User: I'd like to understand a patch of neighboring loops on an NlpC/P60 domain-containing protein from Mycobacteriaceae. It is rich in aromatic side chains, with charged and small polar residues around them, and a small helical binder covers it. What makes a binder better here? These are the two starting chains.

Target: MGAAMSKLGTWYLWGGKGRPEDGGRVDCSGLTGFAYRRMGIEIGPDTYTQVNKGVQVSVNDLRKGDLVFSYWGADGKAGPGHVSMVVEDGNRATAKVIQAPQTGEQVKITGVPRDYVMVKRILH
Starting binder: MSKEEKSKINKAHAFESLLDIEAQVEYMYENGYSEKTILRKINRALKGIKKNLPAEYKEVKRRAMRFFRKLISQ

Backbone model:
Amino acid sequence: MGAAMSKLGTWYLWGGKGRPEDGGRVDCSGLTGFAYRRMGIEIGPDTYTQVNKGVQVSVNDLRKGDLVFSYWGADGKAGPGHVSMVVEDGNRATAKVIQAPQTGEQVKITGVPRDYVMVKRILH
Amino acid sequence: MSKEEKSKINKAHAFESLLDIEAQVEYMYENGYSEKTILRKINRALKGIKKNLPAEYKEVKRRAMRFFRKLISQ
Repeated sequence: MGAAMSKLGTWYLWGGKGRPEDGGRVDCSGLTGFAYRRMGIEIGPDTYTQVNKGVQVSVNDLRKGDLVFSYWGADGKAGPGHVSMVVEDGNRATAKVIQAPQTGEQVKITGVPRDYVMVKRILH
Repeated sequence: MSKEEKSKINKAHAFESLLDIEAQVEYMYENGYSEKTILRKINRALKGIKKNLPAEYKEVKRRAMRFFRKLISQ
């Protein structure tokens, strides 16, 4: 989880994976992928792959490392459009996540996204 | 860091953000996303730029919208 925290303040780059060619920048799934890769775990390159990893868990029992997926993709695409990672345990109201939100923003810590649709636990 | 150095850094981030918007818009257009969906994505990015790079916001908005309009008018 410390790997994700090291990206605080890094500018969002669509398609960014945290590699030297990205200048260390990440997109939403690039941040989560980077964090898990540092632990030796491959969770996939995008939200559509990552949402299929691990086990589904309750938003009422969020633990560090849990992946919180938000809103389904536009135009009926099967899969979420965003992912964040829990960095402070809690429930929907009290937990904190780290995320690379979107172009024009920097990696930041926020509360759990109100538009969450799925929570996955990779290490169970 | 001087004001001039901060301004150059912010302009670089704004330019990179503009290129990032253009790449996403082009990808979405080529992959059949509706114009409404694409515009929503642009507007969300512009909201972030307005908050984080306010001095550069107007120019980024102008160029992003010009790119979008040109792309969909093909």

Advisor: The structures are computed, and every verdict on binding is a prediction read from a modelled interface, not a measurement. On the target, the patch runs through Trp11, Tyr12, Leu13 and Trp14, then Arg25, Ala74, Asp75 and Lys77, and finally Gln102, Thr103, Gly104 and Glu105. The binder's first helix lies along the tryptophans and Thr103. Its second helix covers Gln102 to Gly104, and the loop between the two reaches Asp75.

User: Start in the first helix. Tell me if p.Asp20Gln compromises binding.

Advisor: Yes, binding is predicted to be compromised, plainly though not drastically, so Asp20 stays. In the starting model, binder Asp20 sits against target Leu13, Trp14 and Thr103, and hydrogen-bonds to Thr103 and to the backbone of Trp14. With Gln20 the model no longer places the binder with confidence, so there are no new contacts to read. A likely reason is charge: glutamine is polar but lacks aspartate's negative charge.

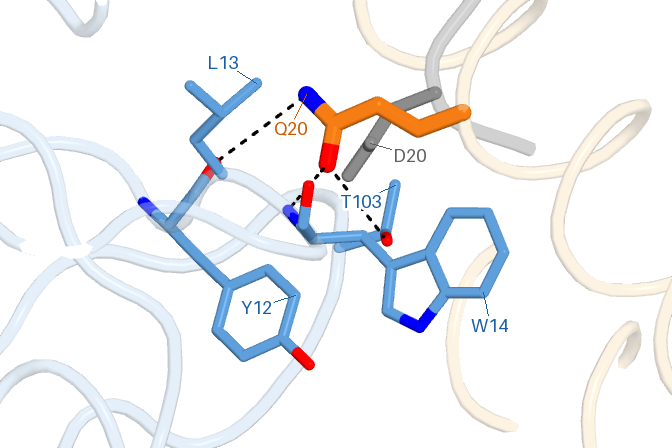
Close-up of p.Asp20Gln near target Tyr12, Leu13, Trp14 and Thr103, with the old side chain in gray, the new one in orange and the target's residues in blue. Dashes in these pictures mark polar contacts in a single prediction; some don't hold up in repeat predictions, and the text doesn't count them.

User: One helical turn along is Gln24. Could p.Gln24Ile weaken the interaction with the target?

Advisor: Yes, it likely weakens it, by a plain margin, and Gln24 is kept. Binder Gln24 does two jobs: it packs against target Trp14 and hydrogen-bonds to target Thr103. Isoleucine could still offer a greasy surface to the tryptophan, but its side chain cannot hydrogen-bond, which probably matters beside Thr103. The variant's pose is too uncertain to show what replaces those contacts.

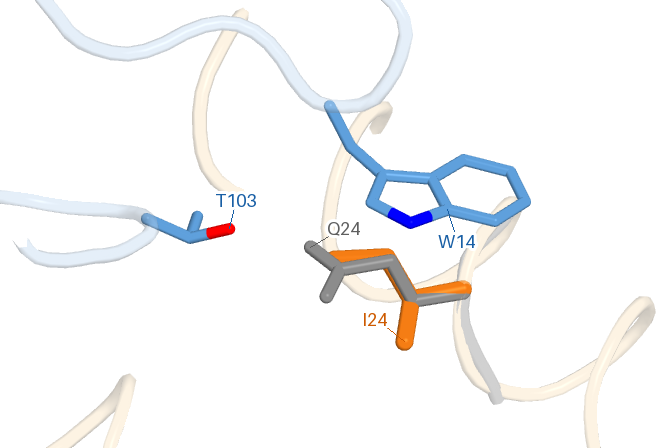
Close-up of p.Gln24Ile beside target Trp14 and Thr103.

User: Near the start of the same helix, describe the predicted binding consequence of the p.His13Gln variant.

Advisor: Improvement. The gain is plain, and Gln13 enters the best design so far. Binder His13 both packs on target Trp11 and hydrogen-bonds to it; Gln13 keeps the packing but loses the hydrogen bond. The contacts therefore don't explain the predicted gain, since on paper the mutation gives something up.

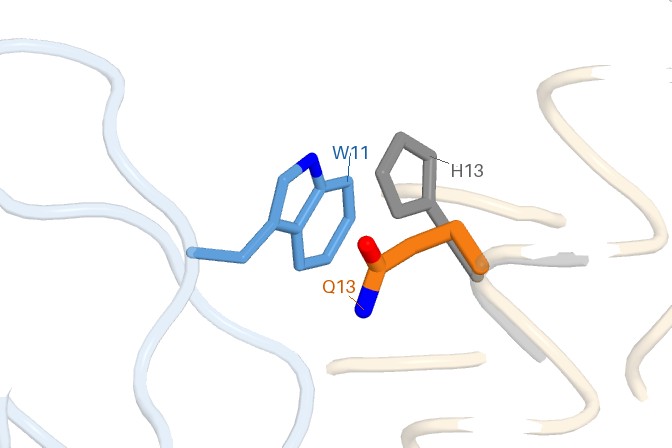
Close-up of p.His13Gln at target Trp11.

User: Now from that design, could p.Gln13Met cost the binder some of its grip on the target?

Advisor: Yes, the grip is expected to loosen, and by a lot, so Gln13 remains. Methionine is about as long as glutamine and could in principle lie on target Trp11 too. What it lacks is the polar amide, so polarity at this position may count for more than the modelled packing alone suggests. The model finds no dependable placement for the Met13 version.

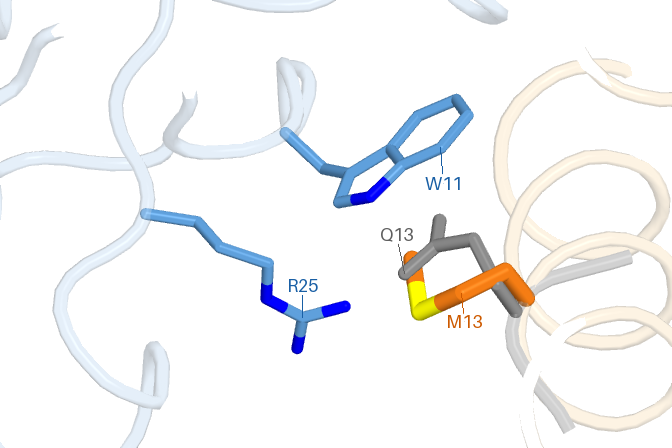
Close-up of p.Gln13Met near target Trp11 and Arg25.

User: Back to position 20. Rate p.Asp20Lys as positive, negative, or null for affinity.

Advisor: Negative, most likely, and strongly so. The best design so far keeps Asp20, with its hydrogen bonds to target Thr103 and the Trp14 backbone. Lysine swaps a short, negative side chain for a long, positive one, and target Arg25, also positive, belongs to the same patch. The reversed charge is the probable problem, though the variant's own pose is not reliable enough to show it.

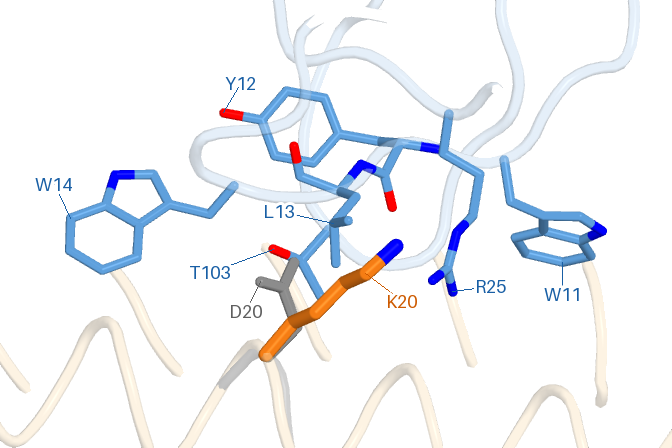
Close-up of p.Asp20Lys laid onto the earlier design's pose, with target Trp11, Tyr12, Leu13, Trp14, Arg25 and Thr103.

User: Binder Glu16 forms a salt bridge with target Arg25. Is the p.Glu16Ile variant predicted to be the better binder here?

Advisor: Yes, predicted better, by a plain margin, and Ile16 is carried forward. The salt bridge goes, and Ile16 makes only light contact with target Leu13 and Arg25. Meanwhile binder Gln13 gains a hydrogen bond to Arg25, binder Arg44 packs on target Gln102, and binder Lys51 no longer sits close to the like-charged target Lys108. One inference is that a nonpolar side chain suits the spot beside Leu13, while Gln13 takes over part of the contact with Arg25.

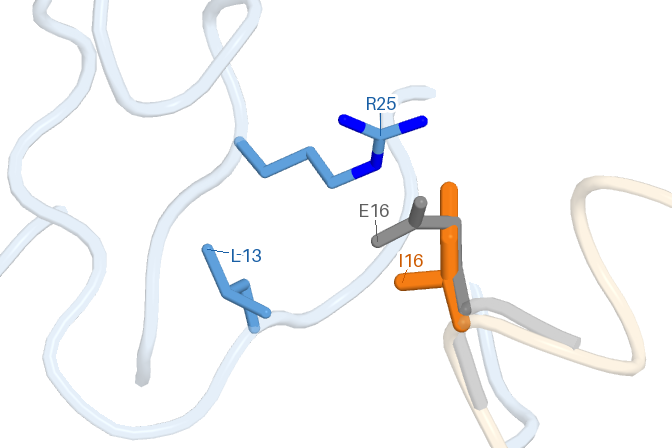
Close-up of p.Glu16Ile near target Leu13 and Arg25.

User: At the far end of the first helix, tell me if p.Asn31Trp compromises binding.

Advisor: Yes, binding is predicted to be compromised, plainly, and Asn31 stays. The contact at this position comes from the binder's backbone, which hydrogen-bonds to target Lys77 before and after the mutation. The big aromatic side chain adds no target contact of its own. Elsewhere, the backbone hydrogen bond from binder Arg44 to target Gln102 disappears, but whether that accounts for the decline is unclear.

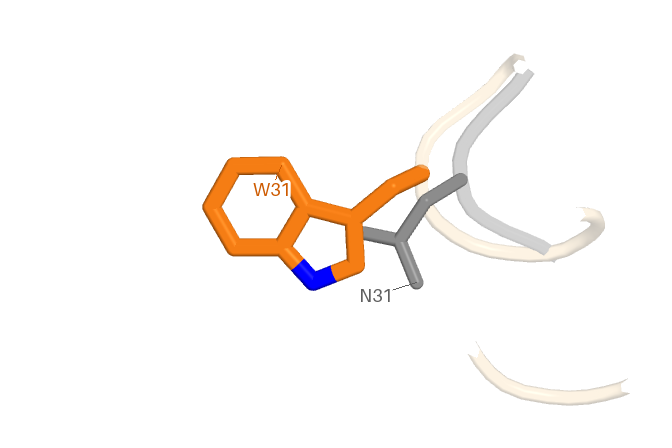
Close-up of p.Asn31Trp, where no target residue is close enough to be drawn.

User: Next, three mutations together: p.Ala45Gln and p.Gly48Ala in the second helix, and p.Phe68Tyr in the third. Could the set weaken the interaction with the target?

Advisor: Unlikely; it should strengthen it, by a plain margin, and all three join the best design so far. Binder Ala45 only packs on target Thr103, whereas Gln45 packs there and hydrogen-bonds to it as well. Ala48 settles against target Gly104 and Glu105, which Gly48 just grazes. Position 68 has no steady target contact either way. Binder Arg44 loses its hydrogen bonds to target Gln102, so that loss is evidently tolerable in this setting. The extra contacts at 45 and 48 may well help, but the three arrive together and the credit can't be divided.

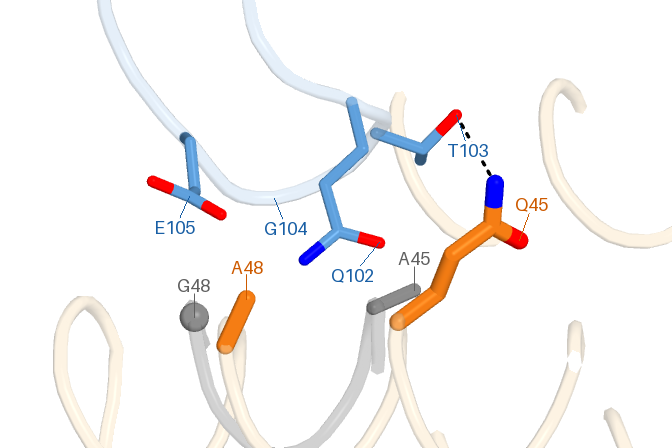
Close-up of p.Ala45Gln and p.Gly48Ala near target Gln102, Thr103, Gly104 and Glu105.

User: Also in the second helix, describe the predicted binding consequence of the p.Lys51Arg variant.

Advisor: None. The two designs are predicted to be about equal, so Lys51 stays. In the best design so far, binder Lys51 has no lasting contact with the target, while Arg51 forms a salt bridge with target Glu105. Positive and negative charges do attract, but a salt bridge often pays little overall, because both groups must give up water to form it. That may be the case here.

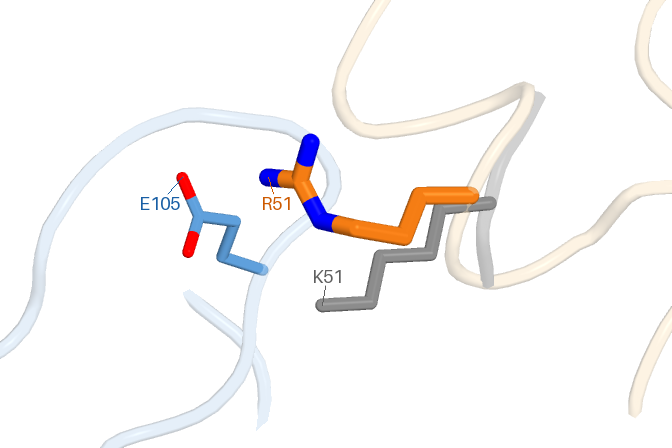
Close-up of p.Lys51Arg near target Glu105.

User: Could p.Ile16Leu cost the binder some of its grip on the target?

Advisor: Yes, the grip is predicted to loosen, plainly, and Ile16 is kept. The two side chains are equally greasy and equal in size, differing only in where they branch. Ile16 lightly touches target Leu13 and Arg25; Leu16 reaches only Arg25. Losing the greasy neighbor Leu13 is a plausible reason, though both sets of contacts are slight.

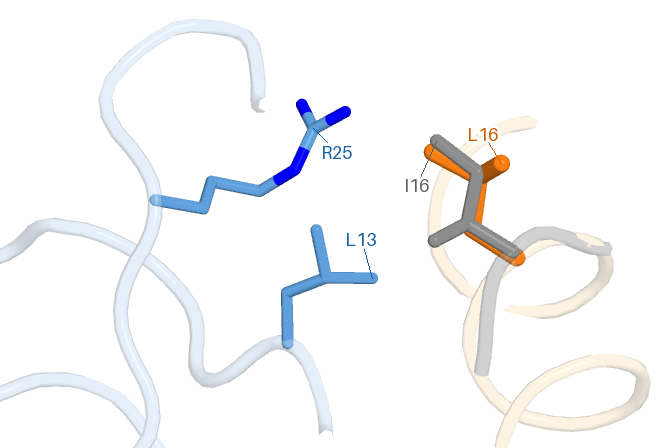
Close-up of p.Ile16Leu near target Leu13 and Arg25.

User: Asparagine is almost the same shape as aspartate. Rate p.Asp20Asn as positive, negative, or null for affinity.

Advisor: Negative, most likely, and by a large margin, so Asp20 stays again. This is the most telling swap at the position, because size barely changes while the negative charge vanishes. It supports the idea that the charge itself matters where binder Asp20 meets target Thr103 and the backbone of Trp14. The Asn20 model has no trustworthy pose, so this remains an inference.

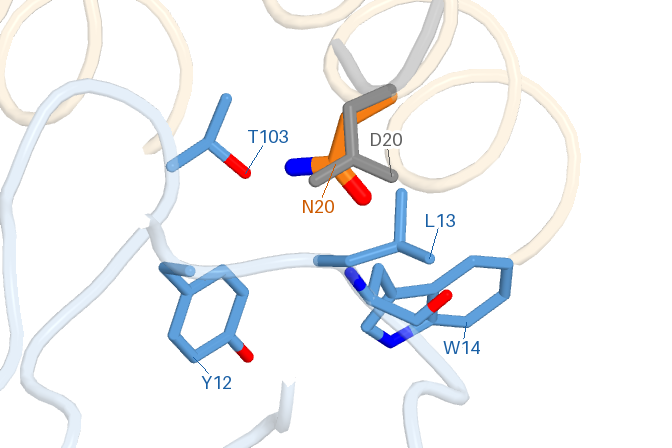
Close-up of p.Asp20Asn laid onto the earlier design's pose, with target Tyr12, Leu13, Trp14 and Thr103.

User: Is the p.Gln24Pro variant predicted to be the better binder here?

Advisor: No, predicted much worse, and Gln24 remains. Proline cannot make glutamine's side-chain hydrogen bond to target Thr103, and it also tends to kink or break a helix when placed in the middle of one. The helix holding position 24 carries much of the interface, so damage could spread well beyond this residue. The modelled complex is too uncertain to trace it.

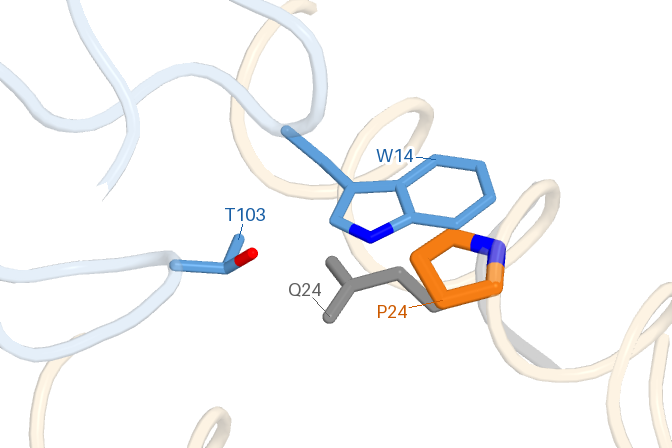
Close-up of p.Gln24Pro laid onto the earlier design's pose, with target Trp14 and Thr103.

User: Position 45 now holds glutamine. Tell me if p.Gln45Glu compromises binding.

Advisor: Yes, binding is predicted to be badly compromised, and Gln45 stays. The two side chains are nearly the same size, but glutamate is negatively charged. Neutral Gln45 packs on target Thr103 and hydrogen-bonds to it, with the acidic target Glu105 not far along the same loop. An added negative charge is probably unwelcome there, although no confident model of the variant exists to confirm it.

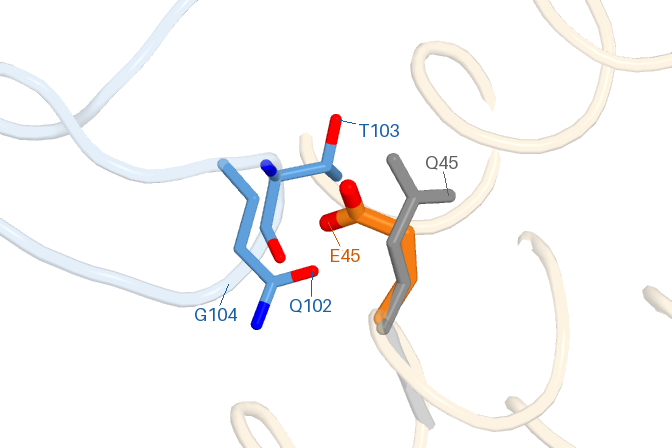
Close-up of p.Gln45Glu laid onto the earlier design's pose, with target Gln102, Thr103 and Gly104.

User: In the loop between the first two helices, could p.Ser34Ala weaken the interaction with the target?

Advisor: Yes, it likely weakens it, plainly, and Ser34 is kept. Binder Ser34 holds target Asp75 twice, with a hydrogen bond from its backbone and another from its side chain. Alanine has no hydroxyl, so the side-chain bond must go, and in the model the backbone bond goes too. Losing both is a reasonable explanation for the decline.

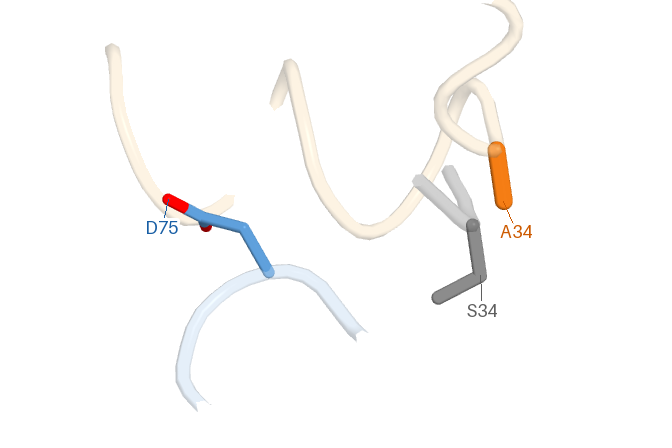
Close-up of p.Ser34Ala near target Asp75.

User: Another three at once: p.Asp20Lys and p.Ala23Pro in the first helix, with p.Thr37Asp at the start of the second. Describe the predicted binding consequence.

Advisor: Decline. It is a large one, and none of the three is kept. Binder Asp20 has the contacts already described, Ala23 packs on target Trp14, and Thr37 packs on target Asp75 and hydrogen-bonds to it. Lysine at 20 is predicted to be very harmful alone, so it could be enough by itself. Proline within a helix and an acid facing Asp75 both look unfavorable, but their shares can't be separated, and the pose is not dependable.

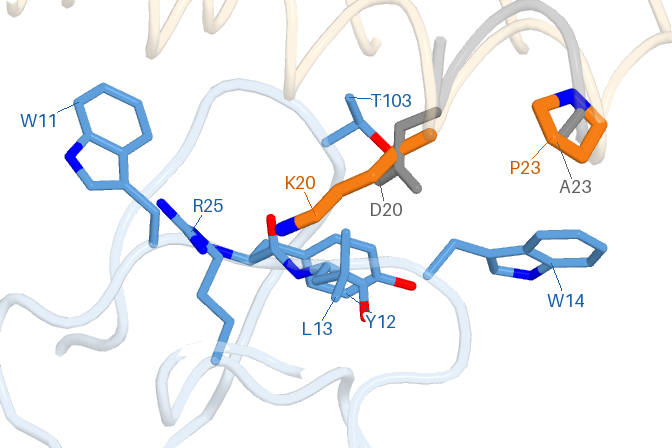
Close-up of p.Asp20Lys and p.Ala23Pro laid onto the earlier design's pose, with target Trp11, Tyr12, Leu13, Trp14, Arg25 and Thr103.

User: Could p.Ser17Asn, in the first helix, cost the binder some of its grip on the target?

Advisor: No, the grip is predicted to tighten, plainly, and Asn17 joins the best design so far. Binder Ser17 only brushes target Thr103 and Gly104. Asn17 is larger and still polar, and it packs properly on Thr103. That fuller contact is the likely source of the gain.

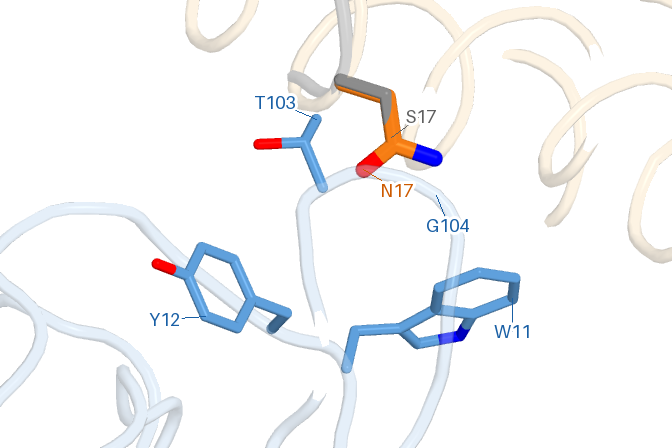
Close-up of p.Ser17Asn near target Trp11, Tyr12, Thr103 and Gly104.

User: Rate p.Gln13Arg, p.Ile16Phe and p.Leu53Val, taken together, as positive, negative, or null for affinity.

Advisor: Negative, most likely, and strongly, so the best design so far is unchanged. Binder Gln13 packs on target Trp11 and hydrogen-bonds to target Arg25, Ile16 lightly touches Leu13 and Arg25, and Leu53, in the loop after the second helix, packs on Trp11. Arginine at 13 would bring a positive charge towards Arg25, which may repel it. The blame can't be assigned among the three, and the model gives no firm pose.

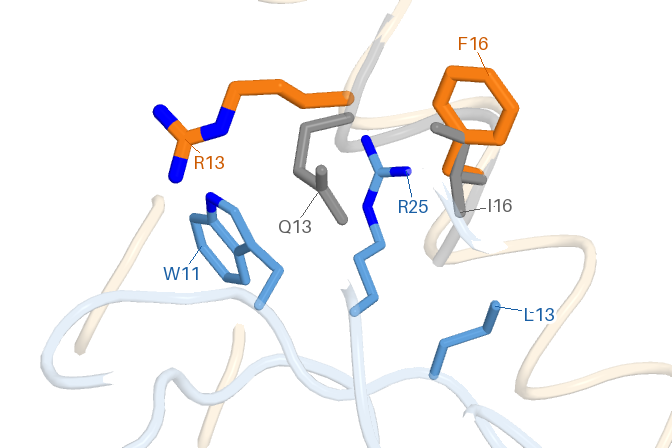
Close-up of p.Gln13Arg and p.Ile16Phe laid onto the earlier design's pose, with target Trp11, Leu13 and Arg25.

User: Is the p.Ala23Ile variant predicted to be the better binder here?

Advisor: No, predicted far worse, and Ala23 stays. Binder Ala23 packs on target Trp14, and isoleucine is just as nonpolar but much bulkier. The probable trouble is room: a small side chain lets the helix lie close to the tryptophan. The variant's pose is too uncertain to show where the extra bulk would go.

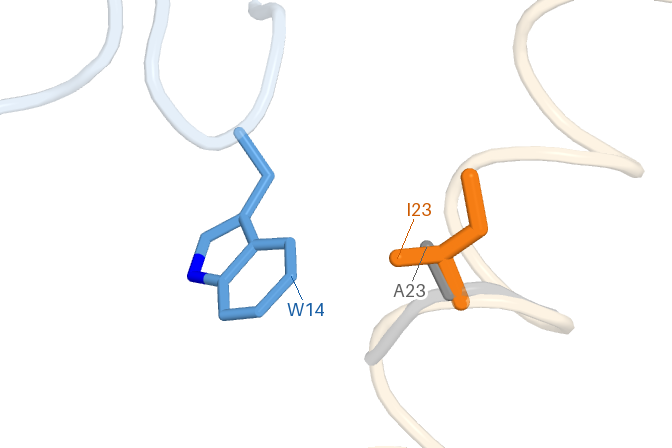
Close-up of p.Ala23Ile laid onto the earlier design's pose, with target Trp14.

User: Which design stands at the end, and how does it compare with the start?

Advisor: The best overall is the one that took on Asn17. It differs from the start by p.His13Gln, p.Glu16Ile, p.Ser17Asn, p.Ala45Gln, p.Gly48Ala and p.Phe68Tyr, and is predicted to bind far better, with a confidently modelled interface.

Final binder: MSKEEKSKINKAQAFINLLDIEAQVEYMYENGYSEKTILRKINRQLKAIKKNLPAEYKEVKRRAMRFYRKLISQ

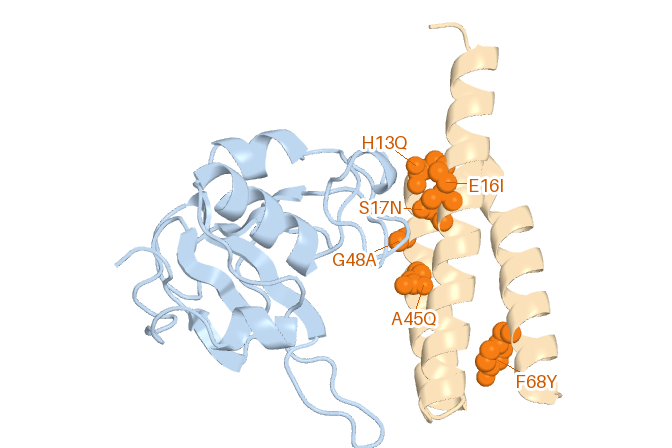
The whole final complex, with the target in pale blue, the binder in pale orange and the side chains that differ from the start as orange spheres.

User: So what does this target want from a binder?

Advisor: The predictions favor a first helix that presents a precise mix of side chains. Position 20 wants aspartate: glutamine, asparagine and lysine all lose, which points to a need for negative charge beside target Trp14 and Thr103. Position 24 wants glutamine, which can lie on Trp14 and still hydrogen-bond to Thr103. Position 23 wants something as small as alanine. Position 13 favors glutamine over histidine or methionine, near target Trp11 and Arg25. Position 16 favors isoleucine over both glutamate and leucine, and position 17 favors asparagine over serine.

In the second helix, a neutral glutamine at 45 suits Thr103 far better than glutamate does. Alanine at 48 probably helps too, but it arrives alongside other mutations. In the connecting loop, Ser34 earns its place by holding target Asp75. Binder Tyr27, on Trp14, and Asn52, on Trp11 and the backbone of Gly104, also belong to the final interface, but no substitution tests them.

What to avoid, then, is losing or reversing the charge at 20, adding a negative charge at 45, adding bulk at 23, or putting proline at 24. Counting contacts is not enough either: the new salt bridge from Arg51 changes almost nothing, while giving up the one at position 16 comes with a predicted gain.